User: How can a minibinder grip a site that combines aromatic side chains, which favor burial, with charged and polar groups that need water or a partner? The target is a (2Fe-2S) ferredoxin domain-containing protein.

Target sequence: MTKDPKGRKEPGFQRHAFVCGHERPEGAARPSCTPKGSMELMRSLKHTVRERNIEGVRVQKSGCLDHCEYGPTCVIYPEGTWYSLTDERTLEAVLEHLASGTIDPSCTLKMD

Starting binder sequence: GPEEWQAIVAEVLYDLHVVLNERQRQVLLEVAEENMGASPEEIADLWVERMGGSREARTLGKPVEATFRDVMYGLN

This is the structural model for those sequences.
Amino acid sequence: MTKDPKGRKEPGFQRHAFVCGHERPEGAARPSCTPKGSMELMRSLKHTVRERNIEGVRVQKSGCLDHCEYGPTCVIYPEGTWYSLTDERTLEAVLEHLASGTIDPSCTLKMD
Amino acid sequence: GPEEWQAIVAEVLYDLHVVLNERQRQVLLEVAEENMGASPEEIADLWVERMGGSREARTLGKPVEATFRDVMYGLN
């Protein structure tokens, strides 16, 4: 068991979203998430989380999550659920997942 | 110094509590303690290697790196 030197007994976040912020070198065969607006989407999600007072969650940029061909992607832990941030309905599903833990399977990316 | 490094590592593990399972967190603690002062990228790469280089580990390595960077440099 990992010790917390501050004696904290609960996790700091209940759910944690990572949005892909990777940009591939010019000429790469695989697309990058950044030209597809992933940073704008990440900022919008963070703003809406704060605006709706969704507590106990974090939205964070990460490097390549190795799924850039699905457009701008994110993953939410602890559930390990993946989303392609390609439409407003899916963005709302992401917000609902962060707020309540509710997952709409019609909006998720299926990974093997 | 060592106290500062330990505080950084503790905050990273706290932030990643729901992201990493207990084994993954324990290995990250070990890697970080063995490599005091290493960059976020170096810690993440070493962690991925120690976890066996699996696709799961490589995917999680980027969140690990990002969180170390945020804690070390005061970014959120």

Reply: This 76-residue binder starts with helix 1 along the target's N-terminal loop and adjoining strands, and helix 4 across the strands and a second loop. All structures and outcomes here are computed predictions, not measurements. Each variant is compared with the parent sequence, the best design up to that point.

User: Is the D70S variant a tighter or a looser binder than the parent sequence?

Reply: Neither; predicted affinity is about the same. Binder Asp70 forms a salt bridge with target Arg58 and a hydrogen bond with target Gln60. Serine keeps just a hydrogen bond to Arg58, suggesting that the charge is dispensable. The parent sequence stays.

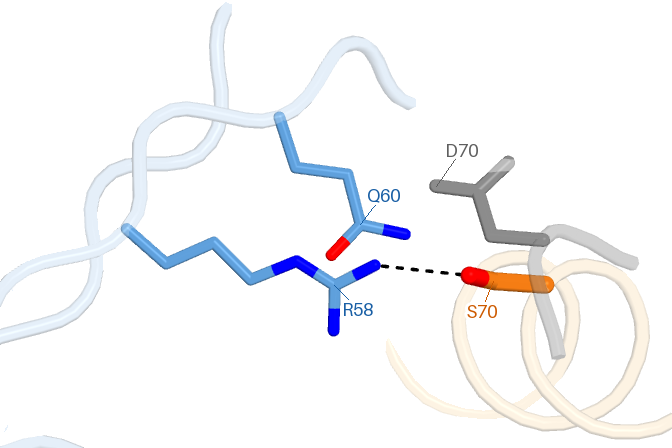
D70S beside target Arg58 and Gln60, with the old side chain gray, the new one orange and target residues blue. In every panel, a dashed line is a polar contact in that particular model; some don't hold up in repeat predictions, and the text doesn't count them.

User: Would V19H be expected to raise or lower binding?

Reply: Lower it sharply, so it is dropped. Binder Val19, on helix 1, nestles against target His16, Phe18 and Tyr77. The variant cannot be placed reliably, perhaps because histidine is too large and polar for that cluster of rings.

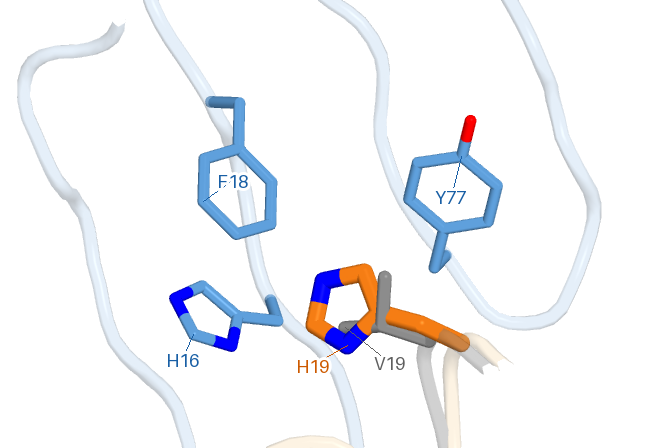
V19H with target His16, Phe18 and Tyr77.

User: Where does V19K+A66N+N76D stand relative to the parent sequence?

Reply: Far behind in predicted binding, and it is discarded. No dependable complex emerges. Binder Ala66 and Asn76 only graze the target beforehand, so a charge in Val19's aromatic niche is a plausible cause, though no mutation is isolated.

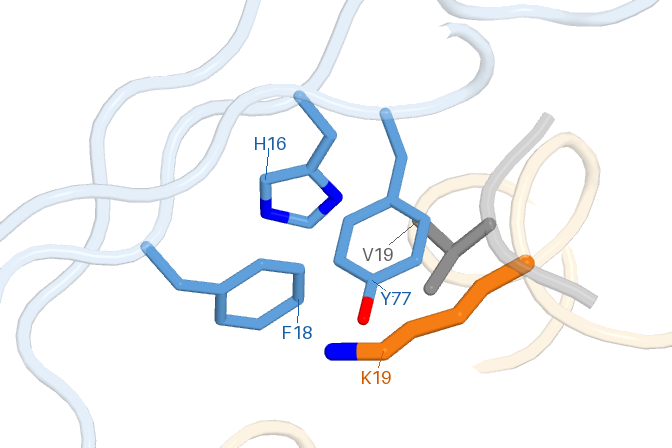
V19K with target His16, Phe18 and Tyr77.

User: Does L75S compromise recognition of the target?

Reply: No, predicted recognition is essentially unaffected. Leu75, in the binder's terminal loop, merely brushes target Arg58, and serine finds no lasting partner. The hydrogen bond from binder Thr67 to target Gln60 also disappears, at no evident cost. Leu75 stays.

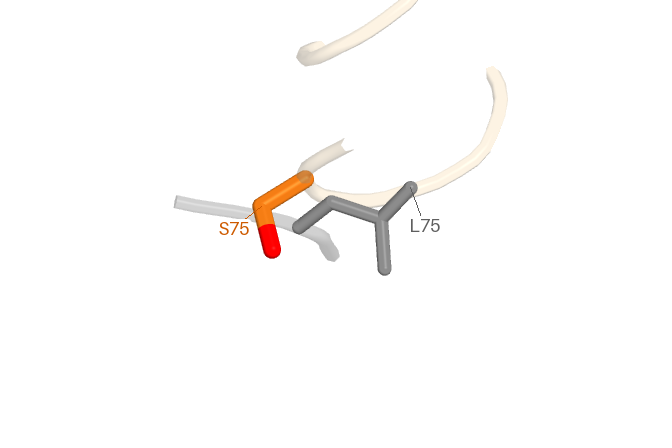
L75S, with no target residue near enough to draw.

User: Is Y14F+E22P+P63L tighter or looser?

Reply: Neither; modelled affinity roughly matches the parent sequence, which is retained. Binder Phe14 lies against target Arg8, Pro11 and Gly12, as tyrosine does. Binder Pro22 gives up a hydrogen bond to the target Met1 backbone, while binder Leu63 keeps target Phe18 and trades Leu65 for Tyr77.

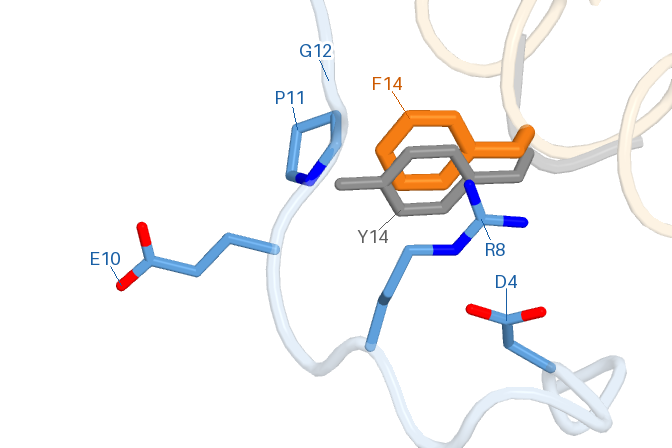
Y14F with target Arg8, Pro11 and Gly12.

User: Would R55K+L60F raise or lower binding?

Reply: Neither, by prediction, so it is not adopted. On helix 4, Phe60 meets target Tyr77 just as leucine does, and binder position 55 goes from marginal contact to none that persists. Binder Thr59 also loses touch with target Trp82.

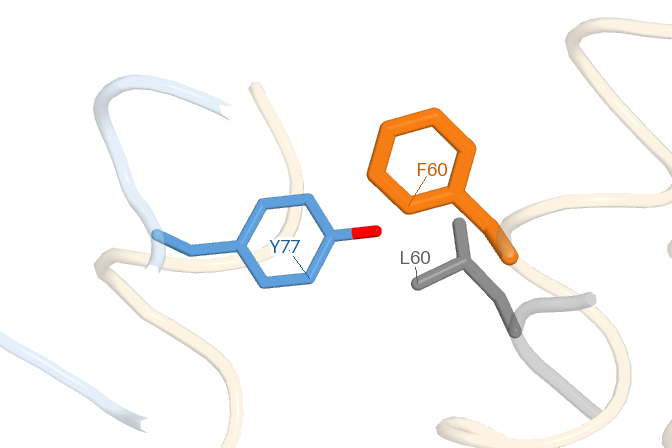
L60F with target Tyr77.

User: Where does P63M stand?

Reply: Level with the parent sequence in predicted binding, so Pro63 stays. This binder proline touches target Phe18 and Leu65, whereas methionine touches Phe18 and Tyr77, apparently an even exchange of nonpolar surface.

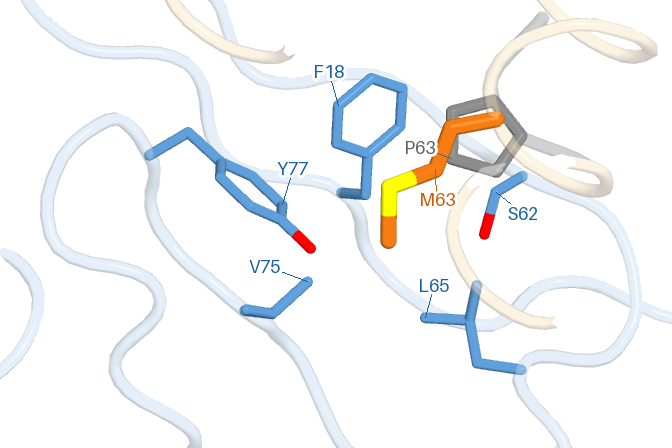
P63M with target Phe18, Leu65 and Tyr77.

User: Does T67H compromise recognition?

Reply: No, predicted recognition improves, and T67H joins the parent sequence. On helix 4, histidine preserves threonine's hydrogen bond to target Gln60 and also rests against that residue. A polar ring that does both probably explains the gain. Elsewhere, binder Tyr14 and Asn76 gain hydrogen bonds to the target's Glu10 backbone and Arg58, respectively, while binder Asp15 loses its salt bridge to Arg58.

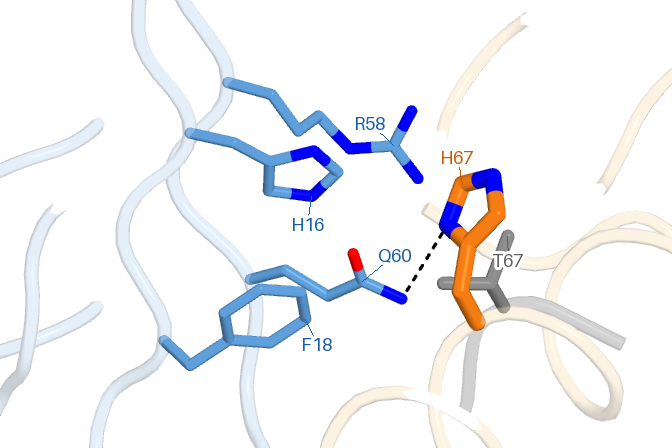
T67H with target His16, Phe18, Arg58 and Gln60.

User: Is Y14L+L29Y+A66R tighter or looser than this new parent sequence?

Reply: Much looser, by prediction, and it is rejected. In the parent sequence, Tyr14 hydrogen-bonds to the target backbone at Glu10 and Gly12, Leu29 skims the target's N-terminus, and Ala66 sits against target Ser62 with a backbone hydrogen bond to Gln60. Arginine may be too bulky there, but the variant has no trustworthy bound structure to settle the cause.

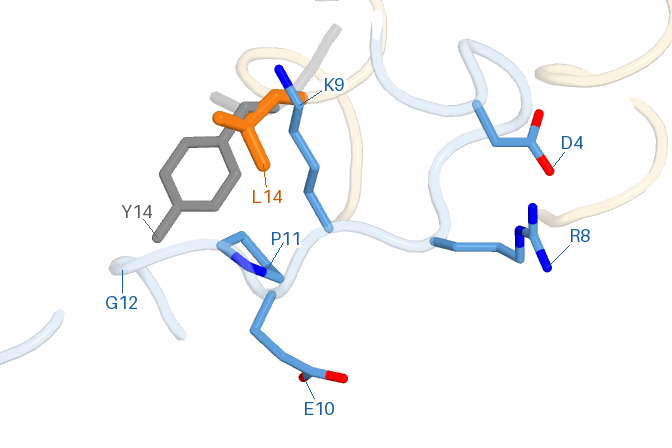
Y14L with target Arg8, Glu10 and Gly12.

User: Would T59I raise or lower binding?

Reply: It is expected to lower it, so Thr59 stays. Either side chain at this helix 4 position contacts target Trp82, which leaves the decline unexplained locally. Hydrogen bonds lost farther away may matter: binder Tyr14 to the target Glu10 backbone, binder Asp70 to target Gln60, and binder Asn76 to target Arg58.

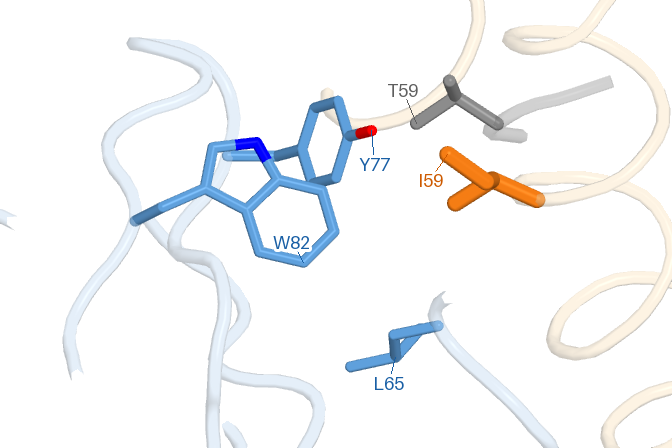
T59I with target Leu65, Tyr77 and Trp82.

User: Where does L29R+H67T stand?

Reply: Behind the parent sequence in modelled binding, and it is set aside. Binder Arg29, on helix 2, has no stable target contact. Binder Thr67 still hydrogen-bonds to target Gln60 but lacks the ring's packing, and binder Asp15 regains its salt bridge to target Arg58. Since T67H helps on its own, reversing it probably accounts for the loss.

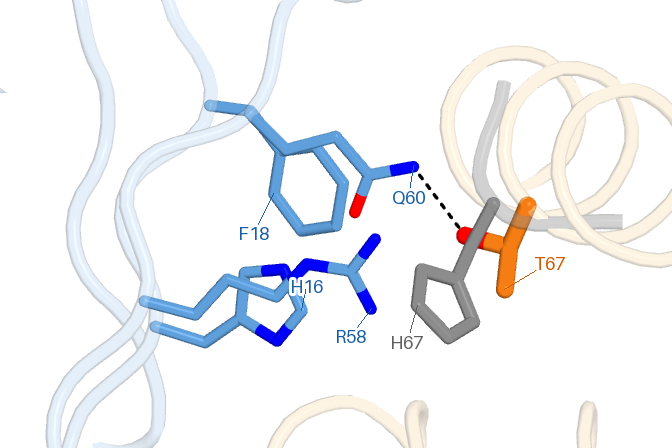
H67T with target His16, Phe18, Arg58 and Gln60.

User: Does R55P+K62T compromise recognition?

Reply: No, computed recognition is about the same, and the parent sequence stands. Binder position 55 has no consistent partner either way. Binder Lys62 leans on target Cys64, whereas threonine hydrogen-bonds to that residue's backbone and touches Gly63 and Leu65. These new contacts bring the pair no net gain.

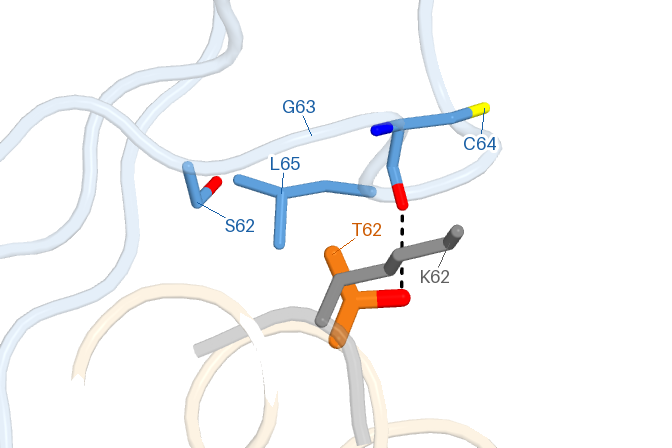
K62T with target Gly63, Cys64 and Leu65.

User: Is Y14S+V18R tighter or looser?

Reply: Tighter, by prediction, and both mutations carry forward. Where binder Tyr14 lies against target Arg8 and Gly12, serine hydrogen-bonds to Asp4 and Arg8, touches Pro5 and pairs backbone to backbone with Gly12.

Binder Val18 contacts target Gln14 and Pro78. Arginine instead lies along Phe13 and Gln14, hydrogen-bonds to Gln14 and the Pro11 backbone, and forms a salt bridge with Glu10. Binder Asp15 also gains a salt bridge to target Lys6. This charged loop seems to suit polar partners, though neither mutation can be credited alone.

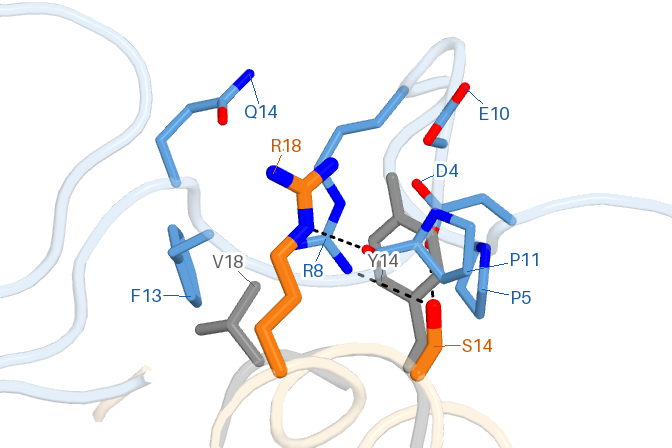
Y14S+V18R with target Asp4, Arg8, Glu10, Pro11, Phe13 and Gln14.

User: Would T59I+K62Q+P63L raise or lower binding?

Reply: It is predicted to raise it, and all three enter the parent sequence. Binder Ile59 adds target Leu65 and Asp66 to the existing Trp82 contact. Binder Gln62 stays against target Gly63 and replaces lysine's packing against Cys64 with a hydrogen bond to its backbone. Binder Leu63 keeps target Phe18 and swaps Leu65 for Tyr77. Nearby, binder Arg55 gains a salt bridge to target Asp66.

T59I alone is unfavorable in an earlier parent sequence, and P63L appears in a neutral variant, so context seems to matter. Perhaps isoleucine covers target Leu65 as binder position 63 leaves it.

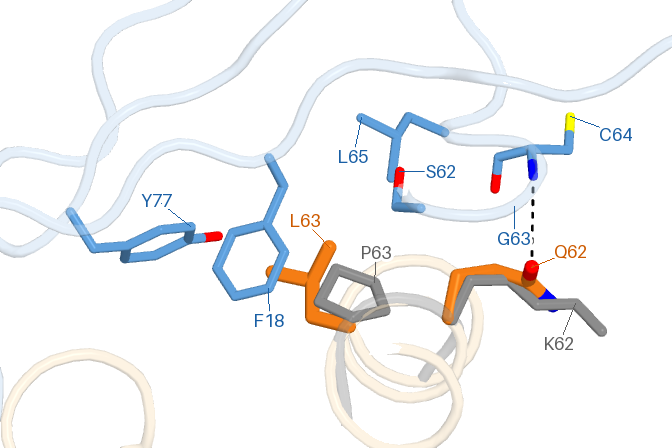
K62Q+P63L with target Phe18, Gly63, Cys64, Leu65 and Tyr77.

User: Where does R18T+H67T stand?

Reply: Behind in predicted binding, so neither mutation is kept. Binder Thr18 touches target Phe13 and bonds to its backbone, but lacks arginine's hydrogen bonds to Pro11 and Gln14. Binder Thr67 keeps the bond to target Gln60 but loses histidine's packing against His16, Arg58 and Gln60. Target Arg58 also switches its salt bridge from binder Asp70 to Asp15. Shorter reach at both positions may contribute.

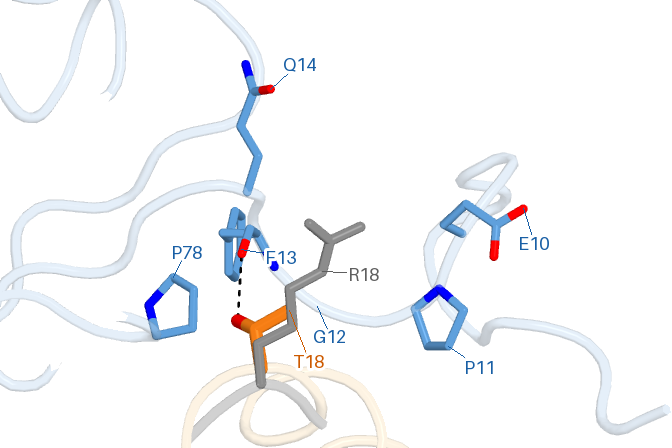
R18T with target Pro11, Phe13 and Gln14.

User: Does D15T+R18P+L63M compromise recognition?

Reply: Yes, predicted recognition suffers severely, and the variant is dropped. It has no credible docked arrangement. The mutations remove the binder Asp15 charge that pairs with target Lys6 and Arg8, and replace the hydrogen-bonding Arg18 with a proline that may distort helix 1. Methionine at binder position 63, facing target Phe18 and Tyr77, is tolerated earlier and so is less suspect.

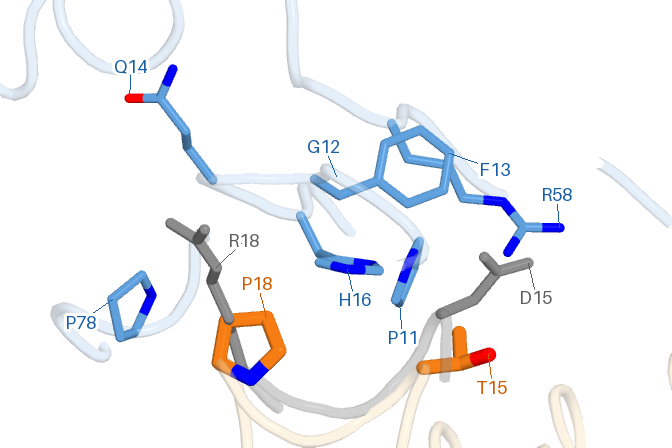
D15T+R18P with target Pro11, Phe13 and Gln14.

User: Is N76E tighter or looser?

Reply: Neither; expected affinity is about equal, and Asn76 stays. This terminal binder residue exchanges a glancing contact with target Arg58 for a backbone hydrogen bond to target Lys46, apparently too peripheral to matter.

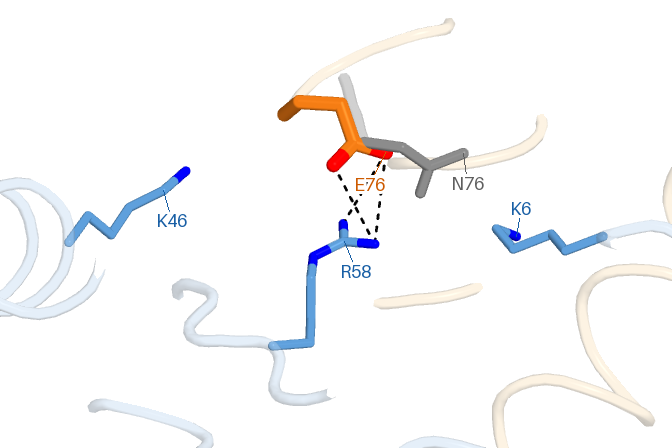
N76E with target Lys6, Lys46 and Arg58.

User: Which design is best overall?

Reply: The one carrying Y14S+V18R+T59I+K62Q+P63L+T67H. It is predicted to bind far better than the starting design, with a confidently modelled interface.

Final sequence: GPEEWQAIVAEVLSDLHRVLNERQRQVLLEVAEENMGASPEEIADLWVERMGGSREARILGQLVEAHFRDVMYGLN

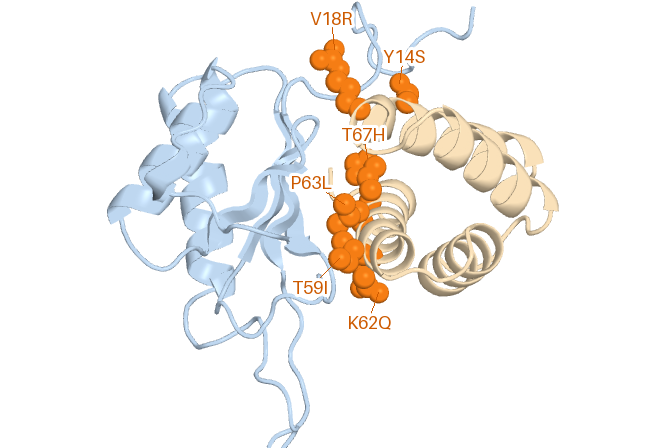
The whole final complex, with the target pale blue, the binder pale orange and side chains that differ from the start as orange spheres.

User: What does this target want from a binder?

Reply: Along the target's N-terminal loop, the predictions favor polar side chains on helix 1: small Ser14 together with long Arg18 for hydrogen bonds, and acidic Glu11 and Asp15 facing the loop's positive charges.

Over the target's aromatic patch of Phe18, Tyr77 and Trp82, they favor nonpolar binder residues: Val19, Leu60, and Ile59 with Leu63, the last two gaining only as a set with Gln62, which bonds to the target backbone. Beside target Arg58 and Gln60, they favor binder His67, which both packs and hydrogen-bonds. Binder position 70 accepts aspartate or serine, and the single mutations at 75 and 76 change little.

The predictions argue against histidine at binder position 19, threonine at 67, and Ile59 alone. Less certainly, since these appear only in combinations, they also disfavor lysine at 19, a bulky residue at 66, and proline at 18 within helix 1.